The target is an HTH arsR-type domain-containing protein from Alphaproteobacteria.

Target sequence: MTVEIERAAQAFSAMGSEPRLQVLLCLVRAGDAGLLVGDIQSRTGIPASTLNHHLKFMAAAGLIDQEKQGRTIVNRANFDFLSHVGSFIVDQCCADACLTEPSLAAASKEKSNV

Starting antibody Fv, with heavy and light chains each numbered sequentially: VH: EVQLVESGGGLIQPGGSLRLSCAASGFTFSEYDISWVRQAPGKGLEWVSVIYFLGNTNYADSVKGRFTISRDNSKNTLYLQMSSLRAEDTAVYYCAREEGLAFDYWGQGTMVTVSS VL: DIQMTQSPFTLSASVGDRVTITCRASQSILRKLNWYQQKPGKAPKLLIYAANRLHSGVPSRFSGSESGTDFTLTISSLQPEDFATYYCQQVYSTLYTFGQGTKVEIK

Modelled complex:
Amino acid sequence: MTVEIERAAQAFSAMGSEPRLQVLLCLVRAGDAGLLVGDIQSRTGIPASTLNHHLKFMAAAGLIDQEKQGRTIVNRANFDFLSHVGSFIVDQCCADACLTEPSLAAASKEKSNV
Amino acid sequence: EVQLVESGGGLIQPGGSLRLSCAASGFTFSEYDISWVRQAPGKGLEWVSVIYFLGNTNYADSVKGRFTISRDNSKNTLYLQMSSLRAEDTAVYYCAREEGLAFDYWGQGTMVTVSS
Amino acid sequence: DIQMTQSPFTLSASVGDRVTITCRASQSILRKLNWYQQKPGKAPKLLIYAANRLHSGVPSRFSGSESGTDFTLTISSLQPEDFATYYCQQVYSTLYTFGQGTKVEIK
Repeated sequence: MTVEIERAAQAFSAMGSEPRLQVLLCLVRAGDAGLLVGDIQSRTGIPASTLNHHLKFMAAAGLIDQEKQGRTIVNRANFDFLSHVGSFIVDQCCADACLTEPSLAAASKEKSNV
Repeated sequence: EVQLVESGGGLIQPGGSLRLSCAASGFTFSEYDISWVRQAPGKGLEWVSVIYFLGNTNYADSVKGRFTISRDNSKNTLYLQMSSLRAEDTAVYYCAREEGLAFDYWGQGTMVTVSS
Repeated sequence: DIQMTQSPFTLSASVGDRVTITCRASQSILRKLNWYQQKPGKAPKLLIYAANRLHSGVPSRFSGSESGTDFTLTISSLQPEDFATYYCQQVYSTLYTFGQGTKVEIK
């Protein structure tokens, strides 16, 4: 997956809030199983109306996927996208350094597995 | 090596109070959700309570209002404060680390007996 | 309030047998189901998570599967160390619940 700068900017903006980062961390730690809104609320303490706004915002930014399972919505971290967003910064930071300092480029690639 | 060691169990009369401890080592304690799970003699497993890595807590209905889970991250220790104890609280109490919605490491358990 | 019903309660088997244990959820729980093994006097040990994913260090003779709300733990060729009690656990709701357990005994 290639991440364009505009999409990366939207992702970092959506993560740049302590409450949304807490939500994201809960979903990352739940893995592919994901969490329901009630699970996230229990873990974070964020009120339901605020939490729903966070989830929609984060889904619009591509950080999470929301899957409807009957009458419930399962929220999952988008691990592929998160990995590419992180690598976007690390790879850009070391792109020119790779031409002059290959060890920096190697170190940046070691961090890509999220 | 991940280790969880429970302590503080014993014999207590109904209505009494007891505090269990779970000493954790071999992992970054503050980053994990940790639960108490109990097992009455000859019976199955029952989840009791969780404290999440962000600090919020949750409880089974059977203990809500009587038990309080807490953690001290500076001591890598989980606690369960039990009060208003009943005969049906008699069990081995385990602490269990949660990762990916599964209890991947458990302590050996500590026995709590509530009898007159 | 999600109830997990295990069957059978007790199972007699010989070394080398294929053993199947079933756990039924009272509602859809997706793949949010774990299997644990417990030997007498010991703590439970995680075998399977997310319905069918084998935990690290668990022998490959253990496997899990699902069909709707029915979940199955299979031991393809029972070994002497597999005589134990097995529990399923749902992690779909915030109030985790376990099945009643299935004791696997020597025939």

All structures and binding effects described here are computational inferences rather than observations.

How does heavy L101A, in CDR-H3, affect binding to the target? Unfavourably: predicted binding suffers. Heavy Leu101 rests against the target's Ala30, Ala33 and Leu35, a nonpolar patch where a helix runs into a loop. Alanine keeps no steady contact, probably because it is too short. The backbone hydrogen bond from heavy Gly100 to target Arg29 also disappears, although light Thr94 now meets target Ser42. The starting design remains the incumbent, the best so far.

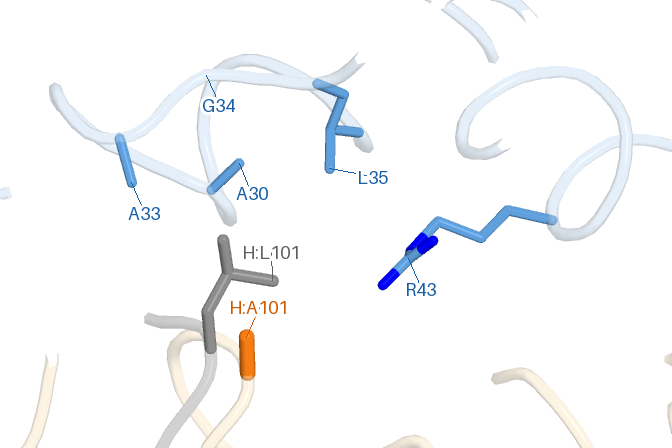
Heavy L101A near target Ala30, Ala33 and Leu35, with the old side chain in gray, the new one in orange and target residues in blue. Throughout, dashed lines are the polar contacts of just the one model drawn; some don't hold up in repeat predictions, and the text doesn't count them.

If only changes that improve binding qualify, does heavy L101V? It doesn't; predicted binding goes down. Valine leaves the nonpolar patch and merely grazes target Arg43. The heavy Gly100 hydrogen bond is lost again, as is the packing of heavy Asn56 on Arg43. Being hydrophobic seems insufficient here without leucine's reach.

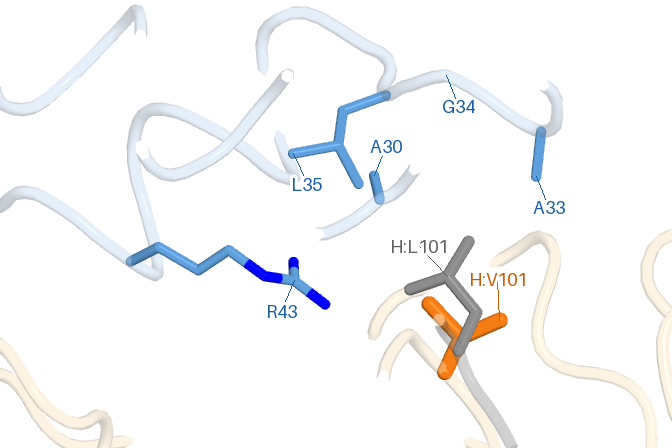
Heavy L101V with target Ala30, Ala33, Leu35 and Arg43.

What does heavy Y32Q, in CDR-H1, do to complex formation? It is predicted to leave it essentially unaffected. Tyrosine and glutamine both only brush target Arg29, so the aromatic ring appears to contribute little in this design that a neutral polar side chain cannot. The incumbent keeps its tyrosine.

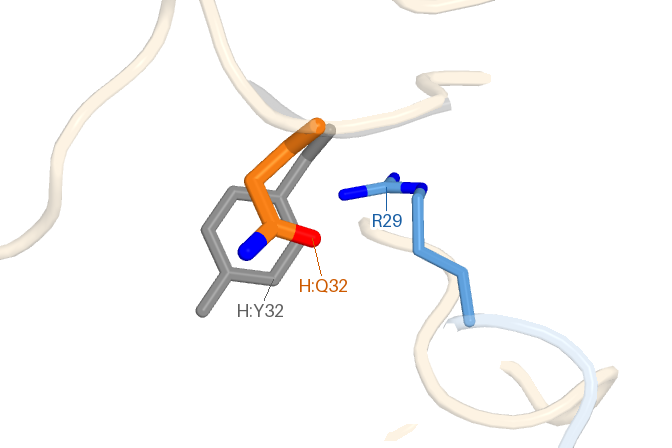
Heavy Y32Q beside target Arg29.

Is the heavy G100A variant a weaker or stronger partner for the target? Stronger, by prediction, and it becomes the incumbent. Both residues make the same backbone-to-backbone hydrogen bond with target Arg29, so the contacts do not explain the gain. Alanine permits fewer backbone conformations than glycine, and may help hold CDR-H3 in its binding shape.

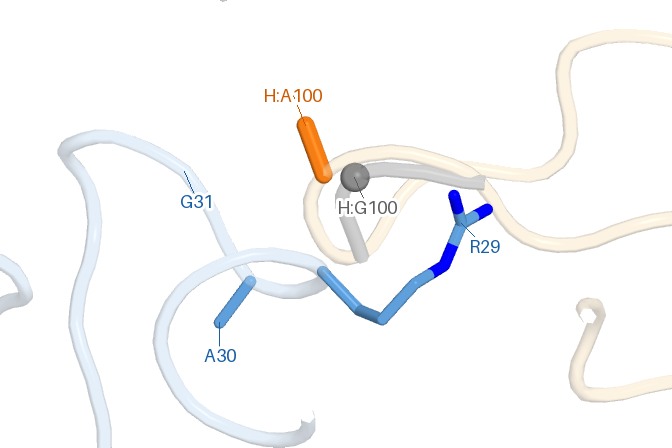
Heavy G100A with target Arg29, Ala30 and Gly31.

What happens to affinity when heavy D33E is introduced into CDR-H1? Predicted affinity falls. Aspartate has only a marginal contact with target Arg43, whereas the longer glutamate forms salt bridges with both Arg29 and Arg43. Light Arg53 also gains packing on target Asp32, and light Tyr96 a hydrogen bond to Arg43. These gains do not account for the result, though burying charged groups can cost more than pairing them returns. Aspartate stays.

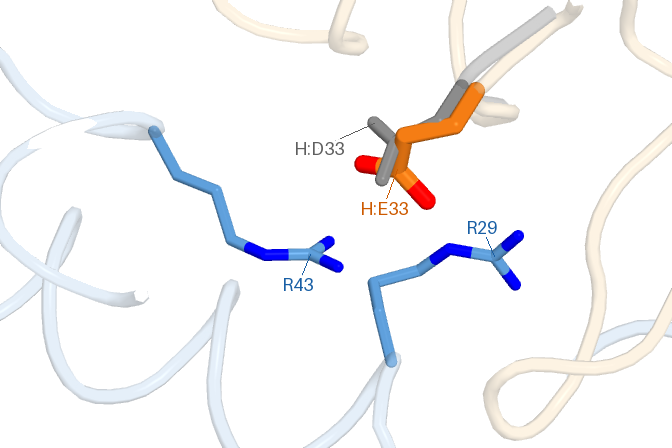
Heavy D33E with target Arg29 and Arg43.

What is the effect on binding of light K32T, in CDR-L1? Strongly unfavourable: predicted binding suffers badly. In the incumbent, light Lys32 hydrogen bonds to the backbone of target Gly34 and forms a salt bridge with Asp39. Threonine, probably too short for either, just sits against Ala33. Heavy Tyr32 and Phe53 lose their packing on target Arg29 and Leu25, respectively, and new hydrogen bonds from light Thr94 and Tyr96 do not compensate.

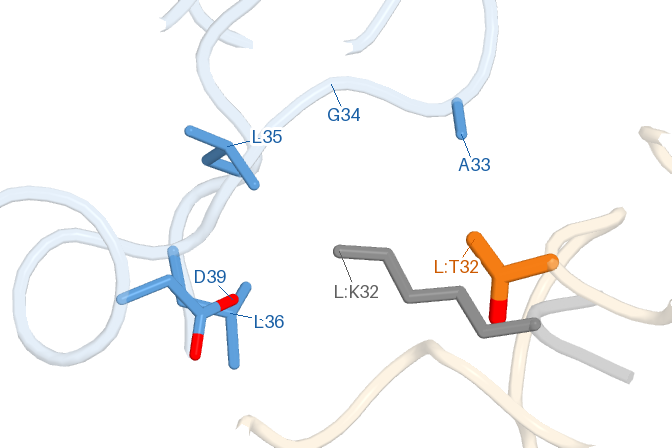
Light K32T with target Ala33, Gly34 and Asp39.

Does heavy E99R, in CDR-H3, qualify as an improvement? It doesn't; computed binding drops. Glutamate lies at the edge of contact with target Arg29, while arginine finds no stable partner. Heavy Tyr32 also slips off Arg29, and heavy Leu101 off target Ala33. A plausible reading is that a positive charge is unwelcome so near a target arginine.

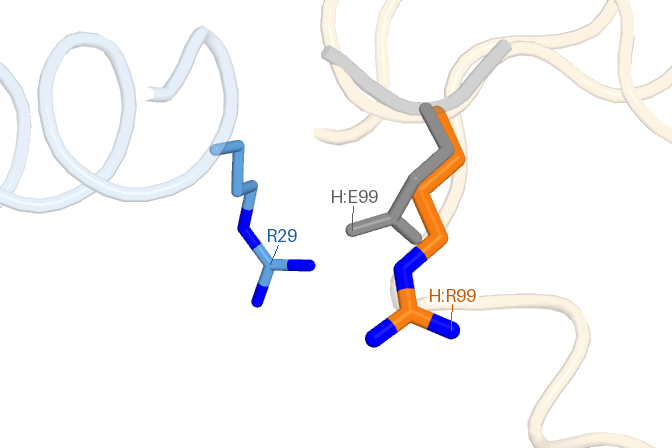
Heavy E99R beside target Arg29.

How does complex formation respond to heavy Y52L, in CDR-H2? It is predicted to be strongly disfavoured. Heavy Tyr52 lies against Ser42 and Arg43 on a target helix, and with leucine the model cannot settle on a reliable bound arrangement. A flat aromatic ring suits an arginine side chain, and branched leucine presumably cannot supply the same surface.

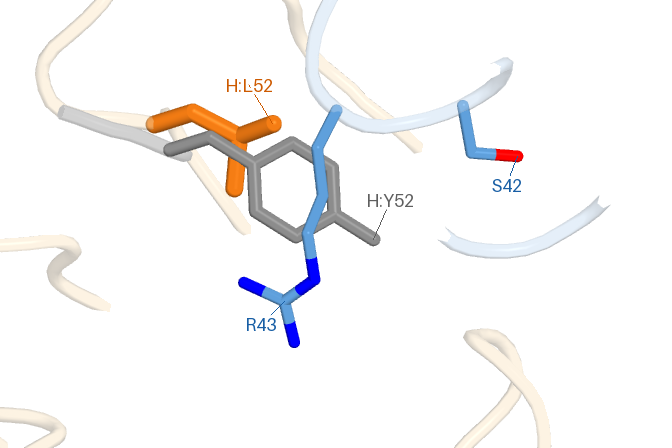
Heavy Y52L with target Ser42 and Arg43.

Does heavy E31D, in CDR-H1, make a weaker or stronger partner? Neither, according to the prediction. Heavy Glu31 hydrogen bonds through its backbone to target Arg29, which aspartate only skims. Meanwhile heavy Asn56 gains a hydrogen bond to the backbone of target Arg43. The charge is preserved, and the small shifts may offset each other. The incumbent is unchanged.

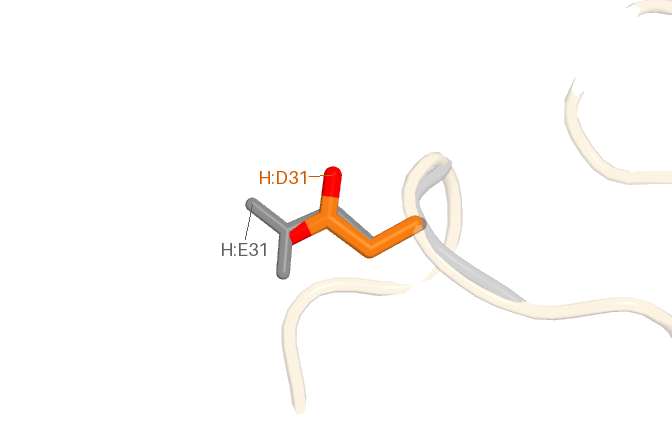
Heavy E31D, with no target residue close enough to be drawn.

What becomes of affinity with light R53Q, in CDR-L2? Modelled affinity falls. Light Arg53 forms a salt bridge with Asp32 in a target loop, while the shorter, uncharged glutamine makes no lasting contact. Losing that charge pair is the likely cause, and arginine is retained.

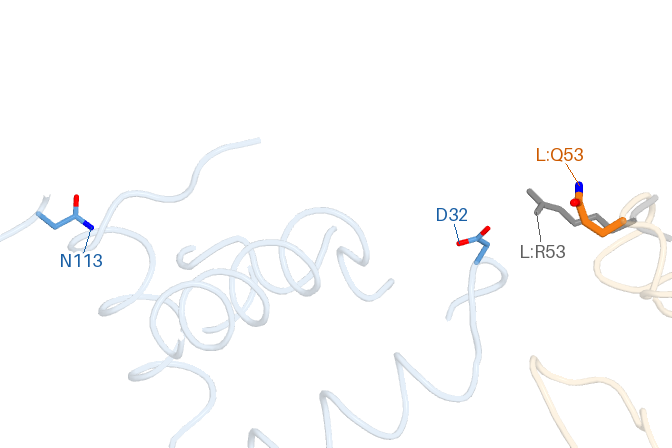
Light R53Q with target Asp32 and Asn113.

How would you characterise the effect of heavy F53I, in CDR-H2? Unfavourable: binding is predicted to suffer. Heavy Phe53 covers Leu25 and Cys26 on a target helix. Isoleucine makes only glancing contact with Leu25 and Arg29, and the neighbouring heavy Tyr52 loses its packing on target Ser42. This hydrophobic surface seems to call for a broad ring.

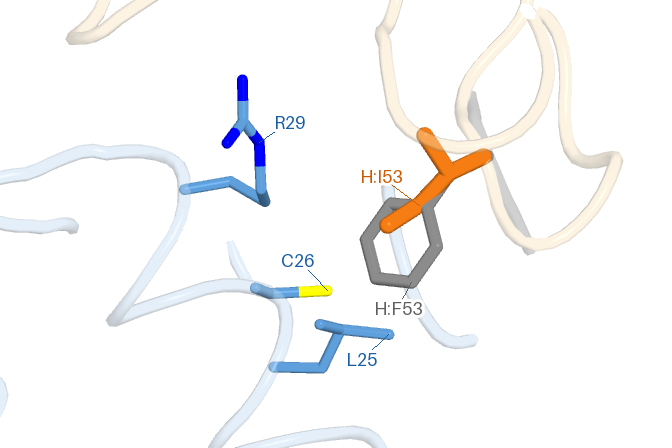
Heavy F53I with target Leu25, Cys26 and Arg29.

Does heavy Y32D earn a place by improving binding? It doesn't; predicted binding goes down. In the present incumbent, heavy Tyr32 packs against target Arg29. Aspartate hardly reaches that arginine and forms no salt bridge, despite its opposite charge. Heavy Leu101 loses target Ala33, although light Tyr96 gains a hydrogen bond to Arg43. Since glutamine was tolerated earlier, the trouble may be aspartate's shortness or unpaired charge more than the missing ring.

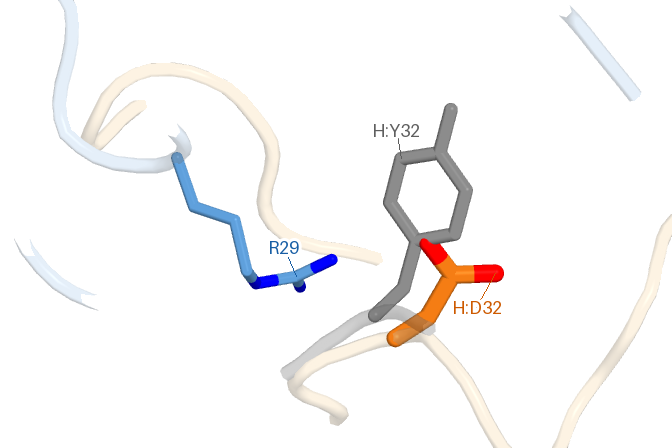
Heavy Y32D beside target Arg29.

What outcome would you expect for complex formation with heavy L101D? It is predicted to be heavily disfavoured. Aspartate abandons target Ala30, Ala33 and Leu35 for a salt bridge with Arg43. Light Thr94 picks up target Ser42, but heavy Tyr32 loses Arg29, and heavy Phe53 loses Leu25 and Cys26. Alanine, valine and aspartate all leave the nonpolar patch, which suggests that covering it helps seat the surrounding interface.

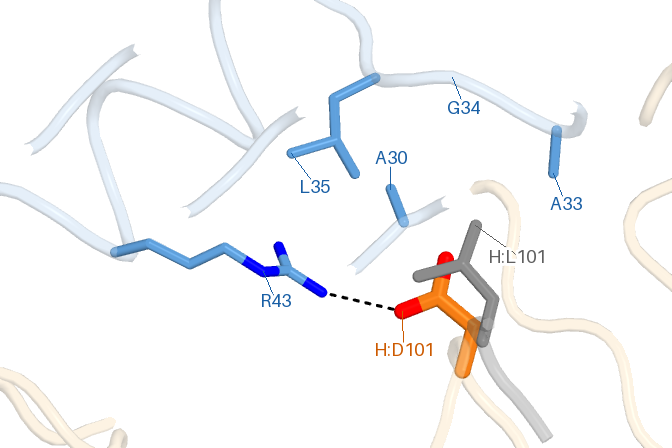
Heavy L101D with target Ala30, Ala33, Leu35 and Arg43.

Is the light K32Y variant a weaker or stronger partner? Stronger, the prediction says, and it takes over as the incumbent. Tyrosine gives up lysine's salt bridge with target Asp39, but keeps a hydrogen bond to the Gly34 backbone, adds one to the Ala33 backbone and packs against Ala33. Heavy Leu101 loses its own contact with Ala33, while heavy Asn56 gains a hydrogen bond to the Arg43 backbone. Taken with threonine, this suggests that reaching the target loop's backbone matters more than carrying a positive charge.

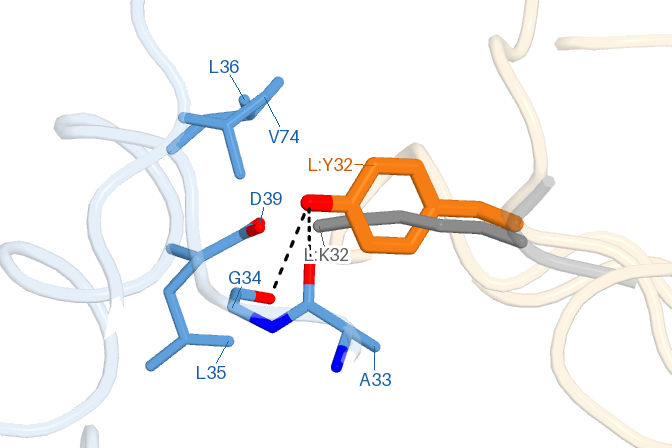
Light K32Y with target Ala33, Gly34 and Asp39.

What happens to affinity when light L30I enters CDR-L1? Predicted affinity holds steady. Leucine lightly touches Gln69, Thr72 and Val74 on the target's strands. Isoleucine settles more closely on Gln69 and Thr72, and heavy Glu31 gains packing on target Arg29, with no evident benefit. This site seems to accept either shape, and the incumbent keeps leucine.

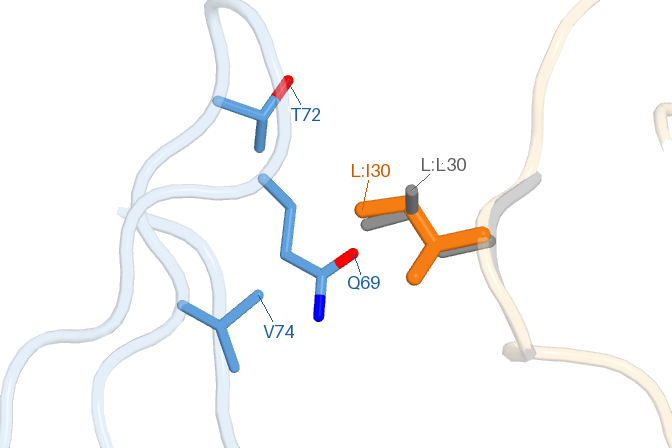
Light L30I with target Gln69, Thr72 and Val74.

What effect does heavy F53G have on binding? A very unfavourable one: predicted binding drops sharply. Glycine removes the ring that lies across target Leu25, Cys26 and Arg29, and no trustworthy placement of the antibody emerges. Together with isoleucine's milder loss, this points to heavy Phe53 as an anchor whose size and shape matter, though glycine may also loosen the loop.

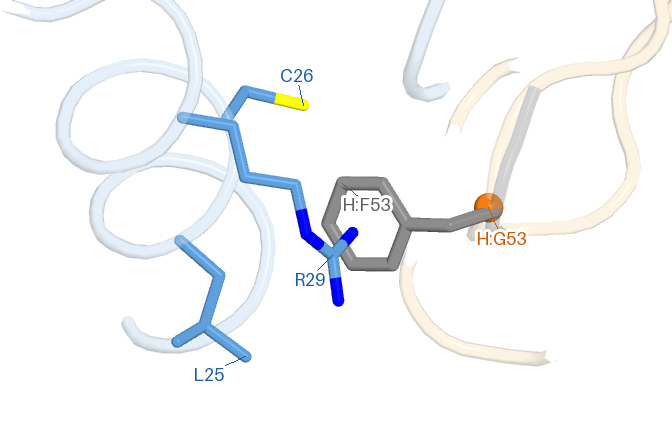
Heavy F53G with target Leu25, Cys26 and Arg29.

The best design overall carries heavy G100A and light K32Y. It is predicted to bind far better than the starting antibody, and its interface is modelled with confidence.

Final sequence: VH: EVQLVESGGGLIQPGGSLRLSCAASGFTFSEYDISWVRQAPGKGLEWVSVIYFLGNTNYADSVKGRFTISRDNSKNTLYLQMSSLRAEDTAVYYCAREEALAFDYWGQGTMVTVSS VL: DIQMTQSPFTLSASVGDRVTITCRASQSILRYLNWYQQKPGKAPKLLIYAANRLHSGVPSRFSGSESGTDFTLTISSLQPEDFATYYCQQVYSTLYTFGQGTKVEIK

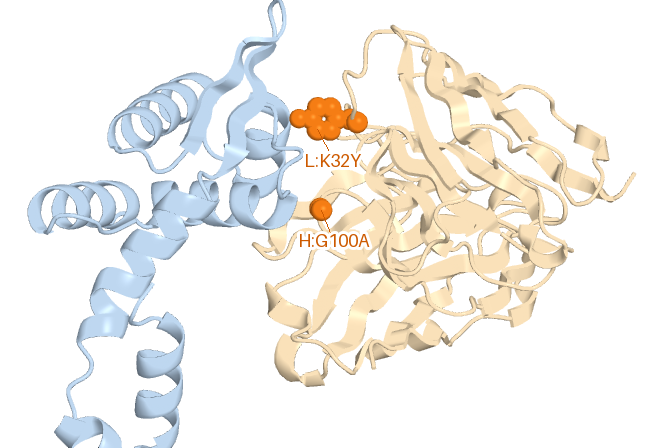
The whole final complex, with the target in pale blue, the binder in pale orange and the side chains that differ from the start as orange spheres.

What, then, does this target want from a binder? The predictions favour aromatic rings against its helices, with heavy Phe53 on Leu25, Cys26 and Arg29, and heavy Tyr52 on Ser42 and Arg43. They favour a long nonpolar side chain, leucine, at heavy 101 against target Leu35, and alanine over glycine at heavy 100, whose backbone bonds to Arg29. At the target's loop, they favour tyrosine at light 32 to bond with the backbone of Ala33 and Gly34, and arginine at light 53 to pair with Asp32.

In the final model, heavy Glu31 pairs with target Arg29, and heavy Asp33 and Glu98 with Arg43. Conservative swaps at heavy 31 and light 30 make little predicted difference. The predictions argue against shrinking the packing residues, shortening light 32 to threonine, or placing arginine at heavy 99 or aspartate at heavy 32. They also caution against chasing salt bridges for their own sake, since the new ones at heavy 33 and heavy 101 both come with weaker predicted binding.